Side-chain substitutions in an antibody against a DUF2141 protein

The target is a DUF2141 domain-containing protein from Flavobacteriaceae. The site addressed here spans several beta strands and their neighboring loops, where nonpolar side chains lie among charged and polar ones.

Target sequence: MKTRTLIFLLTVLVSFQTITAQKSKSNIAVTITNIDSADGTIKVGLYKQKENFLKQPYKALSIKAKKGKVHVVFENIQQGEYAISLYHDEDDNQKLNTIIGIPTEPYGTSNNAKGKFGPPKWEDAKFTLSDKNVEQSIQL

The binder is an antibody Fv, made of the variable domains of a heavy chain (HC) and a light chain (LC).

Starting sequences: VH: EVQLVQSGAEVKKPGASVKVSCKASGYDYNFFYIHWVRQAPGQGLEWIGGIHQADDDTIYRRKFQGRVTMTADTSTSTVYMELSSLRSEDTAVYYCARENNQTFAYWGQGTLVTVSS VL: DVQVTQSPSSLSASVGDRVTITCRSSQSLKDFFGFNQLSWYLHKPGKAPQLLIYEGSKRASGVPDRFSGSGSGTDFTLTISSLQPEDFATYYCMQGLNMPYTFGQGTKVEIK

This is the structural model for those sequences.
Amino acid sequence: MKTRTLIFLLTVLVSFQTITAQKSKSNIAVTITNIDSADGTIKVGLYKQKENFLKQPYKALSIKAKKGKVHVVFENIQQGEYAISLYHDEDDNQKLNTIIGIPTEPYGTSNNAKGKFGPPKWEDAKFTLSDKNVEQSIQL
Amino acid sequence: EVQLVQSGAEVKKPGASVKVSCKASGYDYNFFYIHWVRQAPGQGLEWIGGIHQADDDTIYRRKFQGRVTMTADTSTSTVYMELSSLRSEDTAVYYCARENNQTFAYWGQGTLVTVSS
Amino acid sequence: DVQVTQSPSSLSASVGDRVTITCRSSQSLKDFFGFNQLSWYLHKPGKAPQLLIYEGSKRASGVPDRFSGSGSGTDFTLTISSLQPEDFATYYCMQGLNMPYTFGQGTKVEIK
Repeated sequence: MKTRTLIFLLTVLVSFQTITAQKSKSNIAVTITNIDSADGTIKVGLYKQKENFLKQPYKALSIKAKKGKVHVVFENIQQGEYAISLYHDEDDNQKLNTIIGIPTEPYGTSNNAKGKFGPPKWEDAKFTLSDKNVEQSIQL
Repeated sequence: EVQLVQSGAEVKKPGASVKVSCKASGYDYNFFYIHWVRQAPGQGLEWIGGIHQADDDTIYRRKFQGRVTMTADTSTSTVYMELSSLRSEDTAVYYCARENNQTFAYWGQGTLVTVSS
Repeated sequence: DVQVTQSPSSLSASVGDRVTITCRSSQSLKDFFGFNQLSWYLHKPGKAPQLLIYEGSKRASGVPDRFSGSGSGTDFTLTISSLQPEDFATYYCMQGLNMPYTFGQGTKVEIK
């Protein structure tokens, strides 16, 4: 009876530790390169599902453009599969119509994915976020 | 964990300058804007400006242009805000804050700057 | 510059009351992706401001569920569903759409 009670308490403690460890969050650091001008902003979308890719981001960041390179970080992101698409909104007009069609403004995608005959595909852009931070270098 | 620790309180005379520090830890401060926000007695919060060290970018509110300078020291993970030509209306608590997704989730403890003759 | 205006400037309420504070922007705060770049902060004397709500309606980590944000575009509301003694403070909205970031003038909430 006493030994069974001790084993039960140890089992509960192990379960709590396992649950806590699986809830750890990770970061996605993004370096955006080959920026040709300081005009406007870089709009960065993080996408969680294939059906929303290039349509509705799960999270988004904005950073002022600078010639050369800029950096952003998506912090505390749940484990899973993601893709990134980003645009240089050179006139800073806050419009989404470049997501619907092929943009004439500079853009980039995670894994530097490119489409042969159209926009980049989720399967080429996706990456896995586990319990370790991820870095993406995306050229415009 | 993310922390911002500011330098201690300052007492200054009109016409002097003050330099407040904000030391970052628990993240790579180079990849985030650090902003400065102040509150004068009886007044609301007022944004002063921000700095993004990795991108060598500073933005100042027009009201402070010419009197404020923001710099960073990568080796110490510290951002500085210097305000010159101090006046009595510059008496305030000065906060640094880290931007995440266009909001301020992390704040320094505040630095009281008193300008009195 | 984008301006935001809060209402009321101050209010008095009792513990348990429902309190609402409004924030109106001079222009829409929807960003490139359609997210509302409006945040709410609580500020007590002697303490740093505390983020309550971001993106108009999302509660920050560790913030009690009695705090909620609503609204879109130009009109936003912070609601405290049941005011607690620790909620006496000044509340600020802030627009984060474009720098310079701008705060509302603040709303002082006093507990009777």

Numbering runs sequentially along each chain, and residues without an HC or LC label belong to the target. All structures and changes in binding come from computation, not from laboratory measurement. Each trial modifies the best design so far, the incumbent, and is compared with it.

Trial 1 makes the substitutions HC D56N + HC R98P + LC D31G. The predicted affinity falls far below the incumbent's. HC Asp56 and LC Asp31 only graze the target, whereas HC Arg98 forms a salt bridge with Glu75. Proline cannot supply that charge and may distort CDR-H3, but the variant has no reliable modelled complex and the three effects cannot be separated.

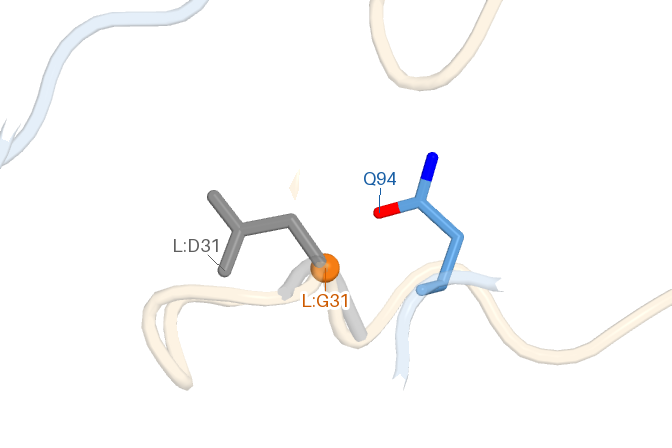
LC D31G is overlaid on the incumbent's pose near target Gln94, with the old side chain gray, the new one orange and the target blue. Here and below, any dashes link polar atoms that lie close in one sampled model; the text follows the consensus of the predictions, so the two can differ.

In trial 2, the LC F33E variant is predicted to bind far less strongly than the incumbent. LC Phe33 lies against Lys43, Val44, Gly45, Pro57 and Ala60. The variant cannot be placed with confidence, but this largely nonpolar patch probably suits a ring much better than a carboxylate, which is costly to remove from water.

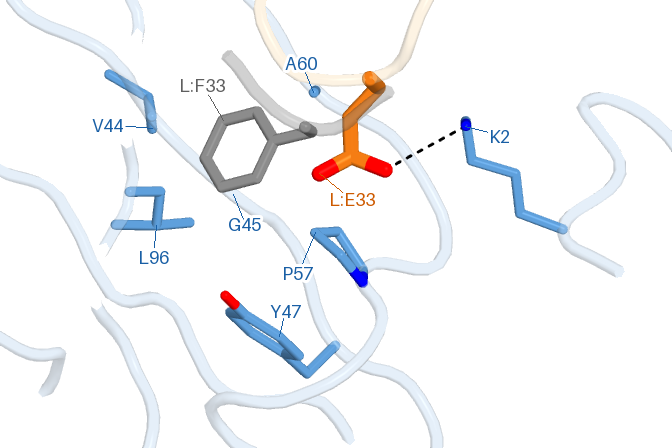
LC F33E is shown with target residues including Val44, Gly45, Pro57 and Ala60.

In trial 3, variant HC Y29F + HC F31K + HC T58K is modelled as a severely compromised binder, with no dependable orientation. Of the original residues, only HC Phe31 makes steady contact, resting on His71 and Val73. Losing that ring is a plausible cause, although this trial does not isolate it.

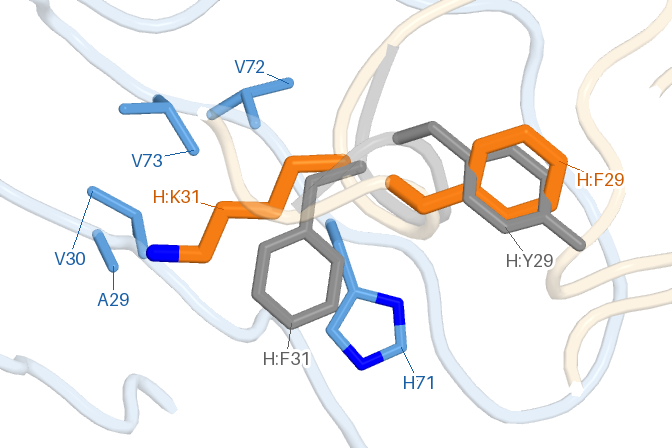
HC F31K and HC Y29F are overlaid on the incumbent's pose near target Ala29, His71 and Val73.

In trial 4, HC N101V sharply decreases the computed affinity. HC Asn101 sits against Leu61, and where the valine would sit is uncertain. A nonpolar residue beside leucine looks reasonable, so this contact does not explain the loss.

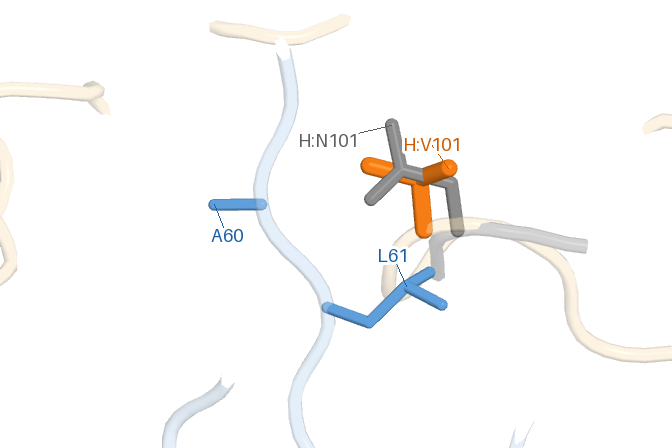
HC N101V is shown with target Ala60 and Leu61.

With LC F32M + LC F35R + LC L97I in place, the binder of trial 5 is expected to underperform the incumbent by a wide margin. LC Phe32 nestles among Lys43, Tyr87, Asp89, Gln94, Lys95 and Leu96, while LC Phe35 covers Pro57 and Ala60 and LC Leu97 meets Gln94. No trustworthy new arrangement emerges, but removing two rings probably costs CDR-L1 much of its fit.

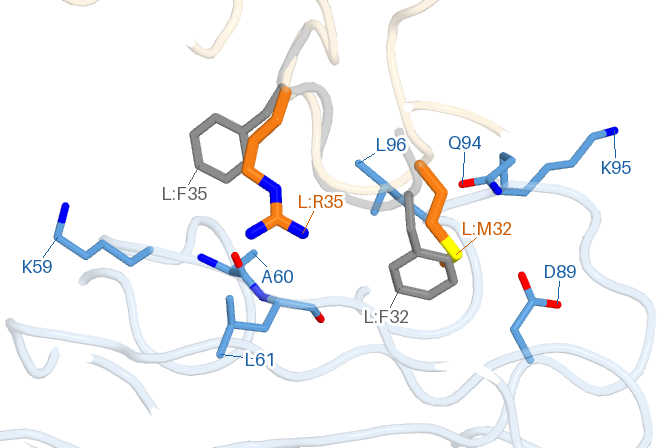
LC F32M and LC F35R are overlaid on the incumbent's pose near target Ala60, Asp89, Gln94 and Leu96.

In trial 6, the predicted affinity conferred by HC A54Y far exceeds the incumbent's. Alanine scarcely reaches His71, whereas tyrosine lies against it. Elsewhere, HC Asp28 gains hydrogen bonds to Asn27 and Asn133, and HC Tyr29 settles on Asn27. Better contact with His71 may therefore help seat the neighboring CDR-H1. This variant becomes the incumbent.

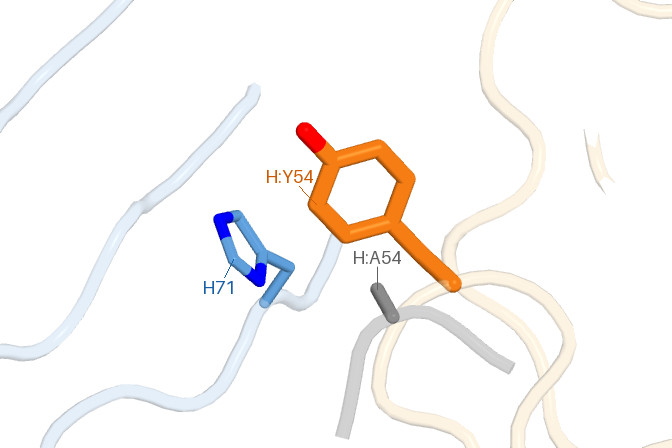
HC A54Y is shown with target His71.

In trial 7, the HC D28N + HC Y33I + LC F33M variant seems, by computation, to bind far less strongly than the incumbent. The substitutions affect the hydrogen-bonding HC Asp28, the HC Tyr33 ring on Ile63, and the LC Phe33 ring on its nonpolar patch. The new contacts are unresolved, but aliphatic side chains may be poor replacements for flat rings here, despite being hydrophobic.

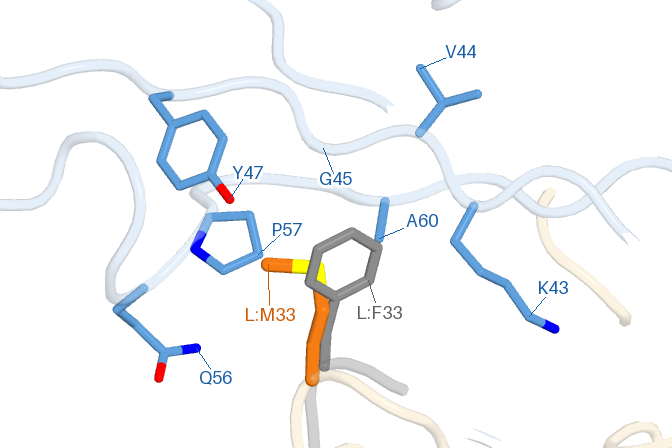
LC F33M is overlaid on the incumbent's pose near target Lys43, Val44, Gly45, Pro57 and Ala60.

In trial 8, variant HC Y27R + HC D28E + LC L97R behaves in prediction as a much poorer binder. HC Arg27 loses the tyrosine's marginal contact with Glu75, and HC Glu28 fails to keep the bonds to Asn27 and Asn133. LC Arg97 still meets Gln94. HC Tyr29 also leaves Asn133 and LC Phe33 leaves Tyr87, suggesting a disturbance that spreads beyond the substituted positions.

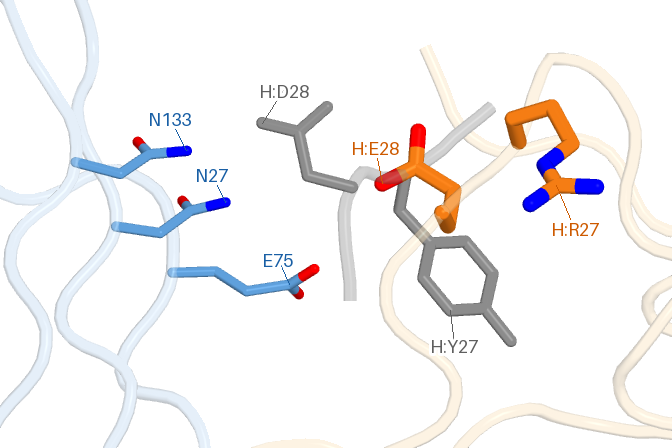
HC D28E and HC Y27R are shown with target Asn27, Glu75 and Asn133.

In trial 9, HC Y27A + HC D55T + LC F32E greatly decreases the predicted affinity and leaves the binding geometry undefined. HC Tyr27 is peripheral, but HC Asp55 touches Val70 and hydrogen-bonds to Lys66 and His71. Threonine may disrupt that network, while glutamate would replace the broad packing of LC Phe32 with a negative charge near Asp89. Either could account for the loss.

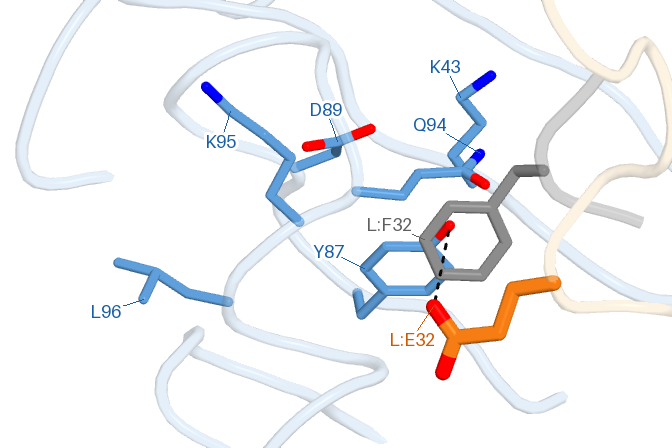
LC F32E is shown with target Lys43, Tyr87, Asp89, Gln94, Lys95 and Leu96.

With HC Y29N + HC T58N + HC N101M in place, the binder of trial 10 is predicted to fall far short of the incumbent. HC Tyr29 spreads over Asn27, Ala29, Val73 and Asn133 and hydrogen-bonds to Glu135; the shorter asparagine holds none of these. HC Asn58 loses a faint contact with Lys64, and HC Asp28 loses its hydrogen bonds. HC Met101 keeps Leu61 and adds Lys59, but this and other new contacts apparently cannot compensate.

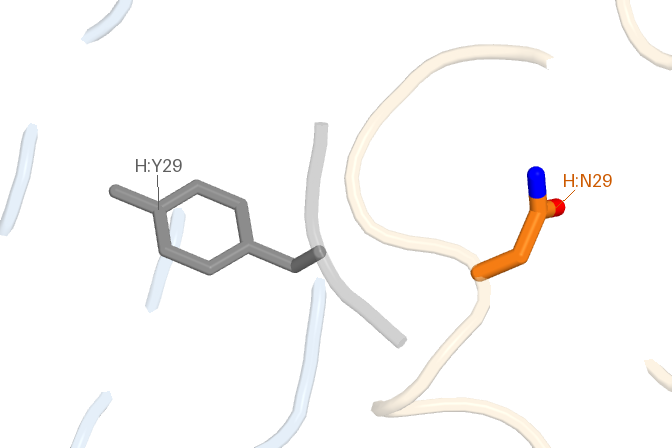
HC Y29N is shown with the old binder overlaid on the new pose and no target residue close enough to draw.

In trial 11, the computed affinity conferred by HC Y29N + HC I59L + LC D31R trails far behind the incumbent's. The HC Tyr29 ring is again removed, the HC Ile59 side chain on Lys64 is reshaped, and a charge is reversed near Gln94. The tyrosine is a suspect shared with the previous trial, although there is no reliable structure to confirm its role.

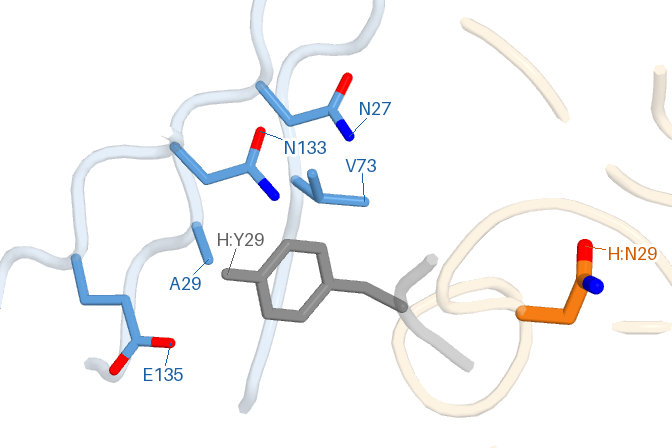
HC Y29N is overlaid on the incumbent's pose near target Asn27, Ala29, Val73, Asn133 and Glu135.

In trial 12, the HC F31K variant is expected to bind much less strongly than the incumbent. HC Phe31 now covers Ala29, His71, Val72 and Val73, and the lysine variant finds no convincing placement. Because the substitution stands alone, it supports the suspicion from trial 3: this strand surface seems to favor a hydrophobic ring over a flexible, charged chain.

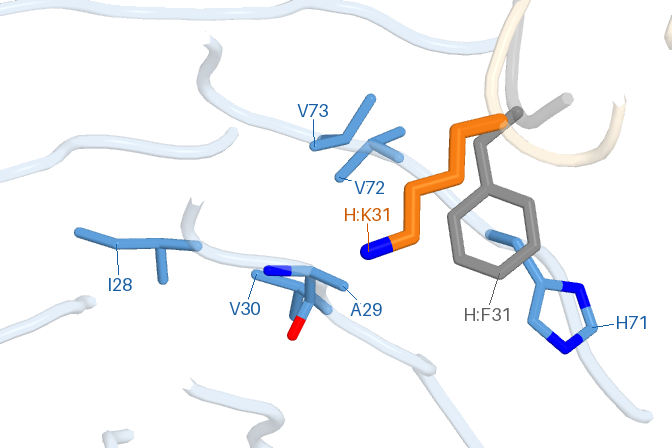
HC F31K is overlaid on the incumbent's pose near target Ala29, His71, Val72 and Val73.

In trial 13, variant HC F32R is modelled as roughly equivalent to the incumbent. The phenylalanine rests on Val73 and Glu75; arginine keeps the Val73 contact and forms a salt bridge with Glu75. A charged replacement is probably tolerated here because it finds a partner. Meanwhile, HC Asp28 loses its bond to Asn27 and HC Tyr29 leaves Val73. The substitution is not kept.

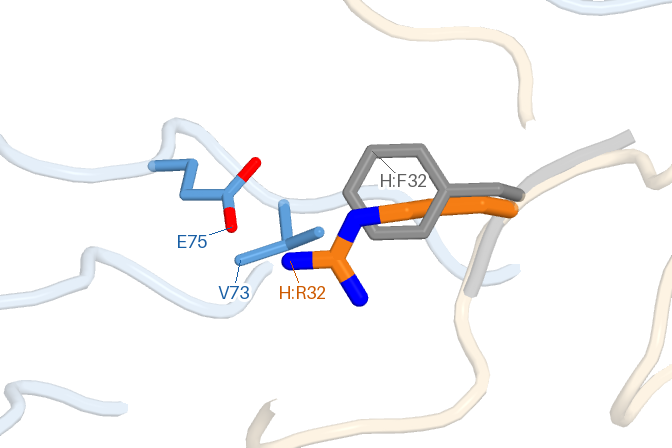
HC F32R is shown with target Val73 and Glu75.

In trial 14, HC Y54N + LC K30H + LC N98K leaves the predicted affinity essentially unaltered. HC Asn54 trades packing against His71 for a hydrogen bond to it, suggesting that reaching the histidine matters more than having a ring. LC position 30 remains marginal, and LC Lys98 gives up a hydrogen bond to Gln94, only brushing it and Asp92. The incumbent stays.

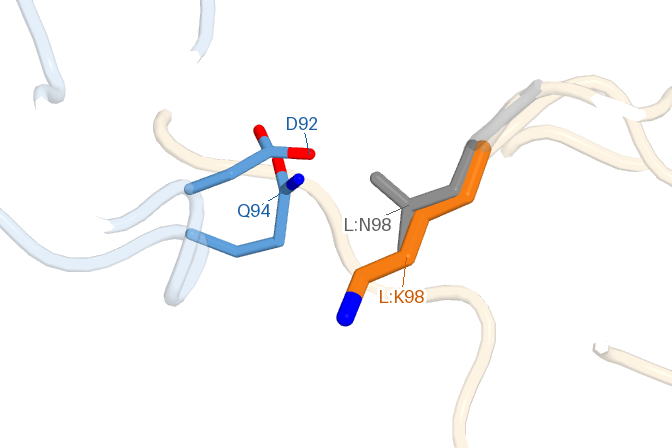
LC N98K is shown with target Asp92 and Gln94.

With HC D28T + LC N98Y + LC P100K in place, the binder of trial 15 is predicted to outbind the incumbent. HC Thr28 only skims Asn27 and Asn133, so the aspartate's hydrogen bonds appear dispensable. LC Tyr98 leans on Gln94 instead of hydrogen-bonding to it, and LC position 100 has no steady contact before or after. Around Lys64, HC Tyr33 and HC Thr58 gain hydrogen bonds involving backbone atoms, and HC Asp57 adds packing. No single substitution can be credited, and all three are carried forward.

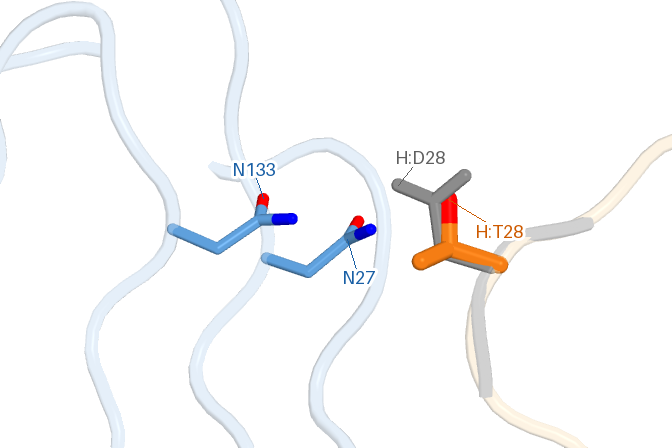
HC D28T is shown with target Asn27 and Asn133.

In trial 16, the predicted affinity conferred by HC Y29F + HC F31Y + HC F32M trails the incumbent's. HC Phe29 lacks the hydroxyl for bonding to Glu135 and loses all steady contact, hinting that this bond anchors the ring. HC Tyr31 keeps His71 and Val73 but loses Ala29 and Val72, while HC Met32 retains Val73 and Glu75. HC Asp55 also leaves Val70 and swaps its backbone hydrogen bond with Lys66 for a salt bridge. These substitutions are dropped.

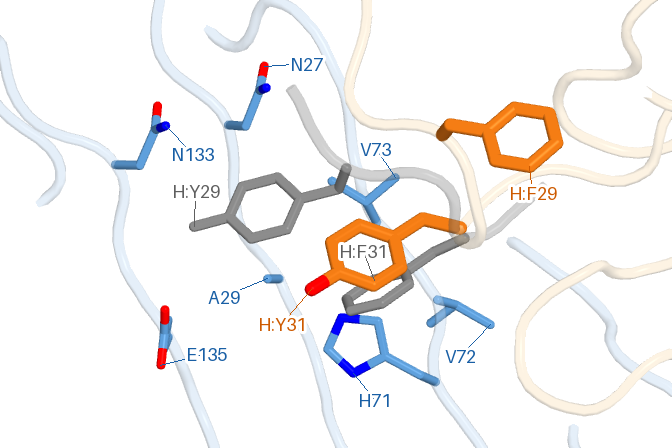
HC F31Y and HC Y29F are shown with target residues including Ala29, His71, Val73 and Glu135.

The best design overall is that of trial 15, which carries HC D28T + HC A54Y + LC N98Y + LC P100K. Its interface is confidently modelled, and it is predicted to bind far better than the start.

Final sequences: VH: EVQLVQSGAEVKKPGASVKVSCKASGYTYNFFYIHWVRQAPGQGLEWIGGIHQYDDDTIYRRKFQGRVTMTADTSTSTVYMELSSLRSEDTAVYYCARENNQTFAYWGQGTLVTVSS VL: DVQVTQSPSSLSASVGDRVTITCRSSQSLKDFFGFNQLSWYLHKPGKAPQLLIYEGSKRASGVPDRFSGSGSGTDFTLTISSLQPEDFATYYCMQGLYMKYTFGQGTKVEIK

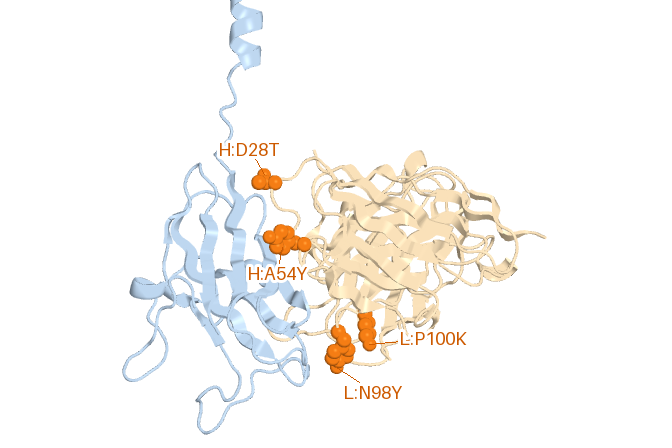
The final complex is shown with the target pale blue, the binder pale orange and the side chains that differ from the start as orange spheres.

The predictions favor aromatic packing from both chains. In the light chain, LC Phe33 covers the patch around Gly45, Pro57 and Ala60, flanked by LC Phe32 and LC Phe35, with LC Tyr98 on Gln94. In the heavy chain, HC Phe31 covers the strand surface around Val73, and HC Tyr29 offers both a ring and a hydroxyl for Glu135. HC position 54 does best with a side chain that engages His71, either tyrosine or, on less direct evidence, asparagine.

Polar contacts complete the modelled interface: HC Asp55 with Lys66 and His71, HC Tyr33 and HC Asp57 with Lys64, HC Arg98 with Glu75, and HC Asn101 with the Ala60 backbone. HC position 32 accepts phenylalanine or arginine. The predictions most clearly disfavor lysine at HC position 31, glutamate at LC position 33 and valine at HC position 101, each tested alone. The combined substitutions add a more tentative warning against removing the other contacting rings or disturbing HC Asp55 and HC Arg98.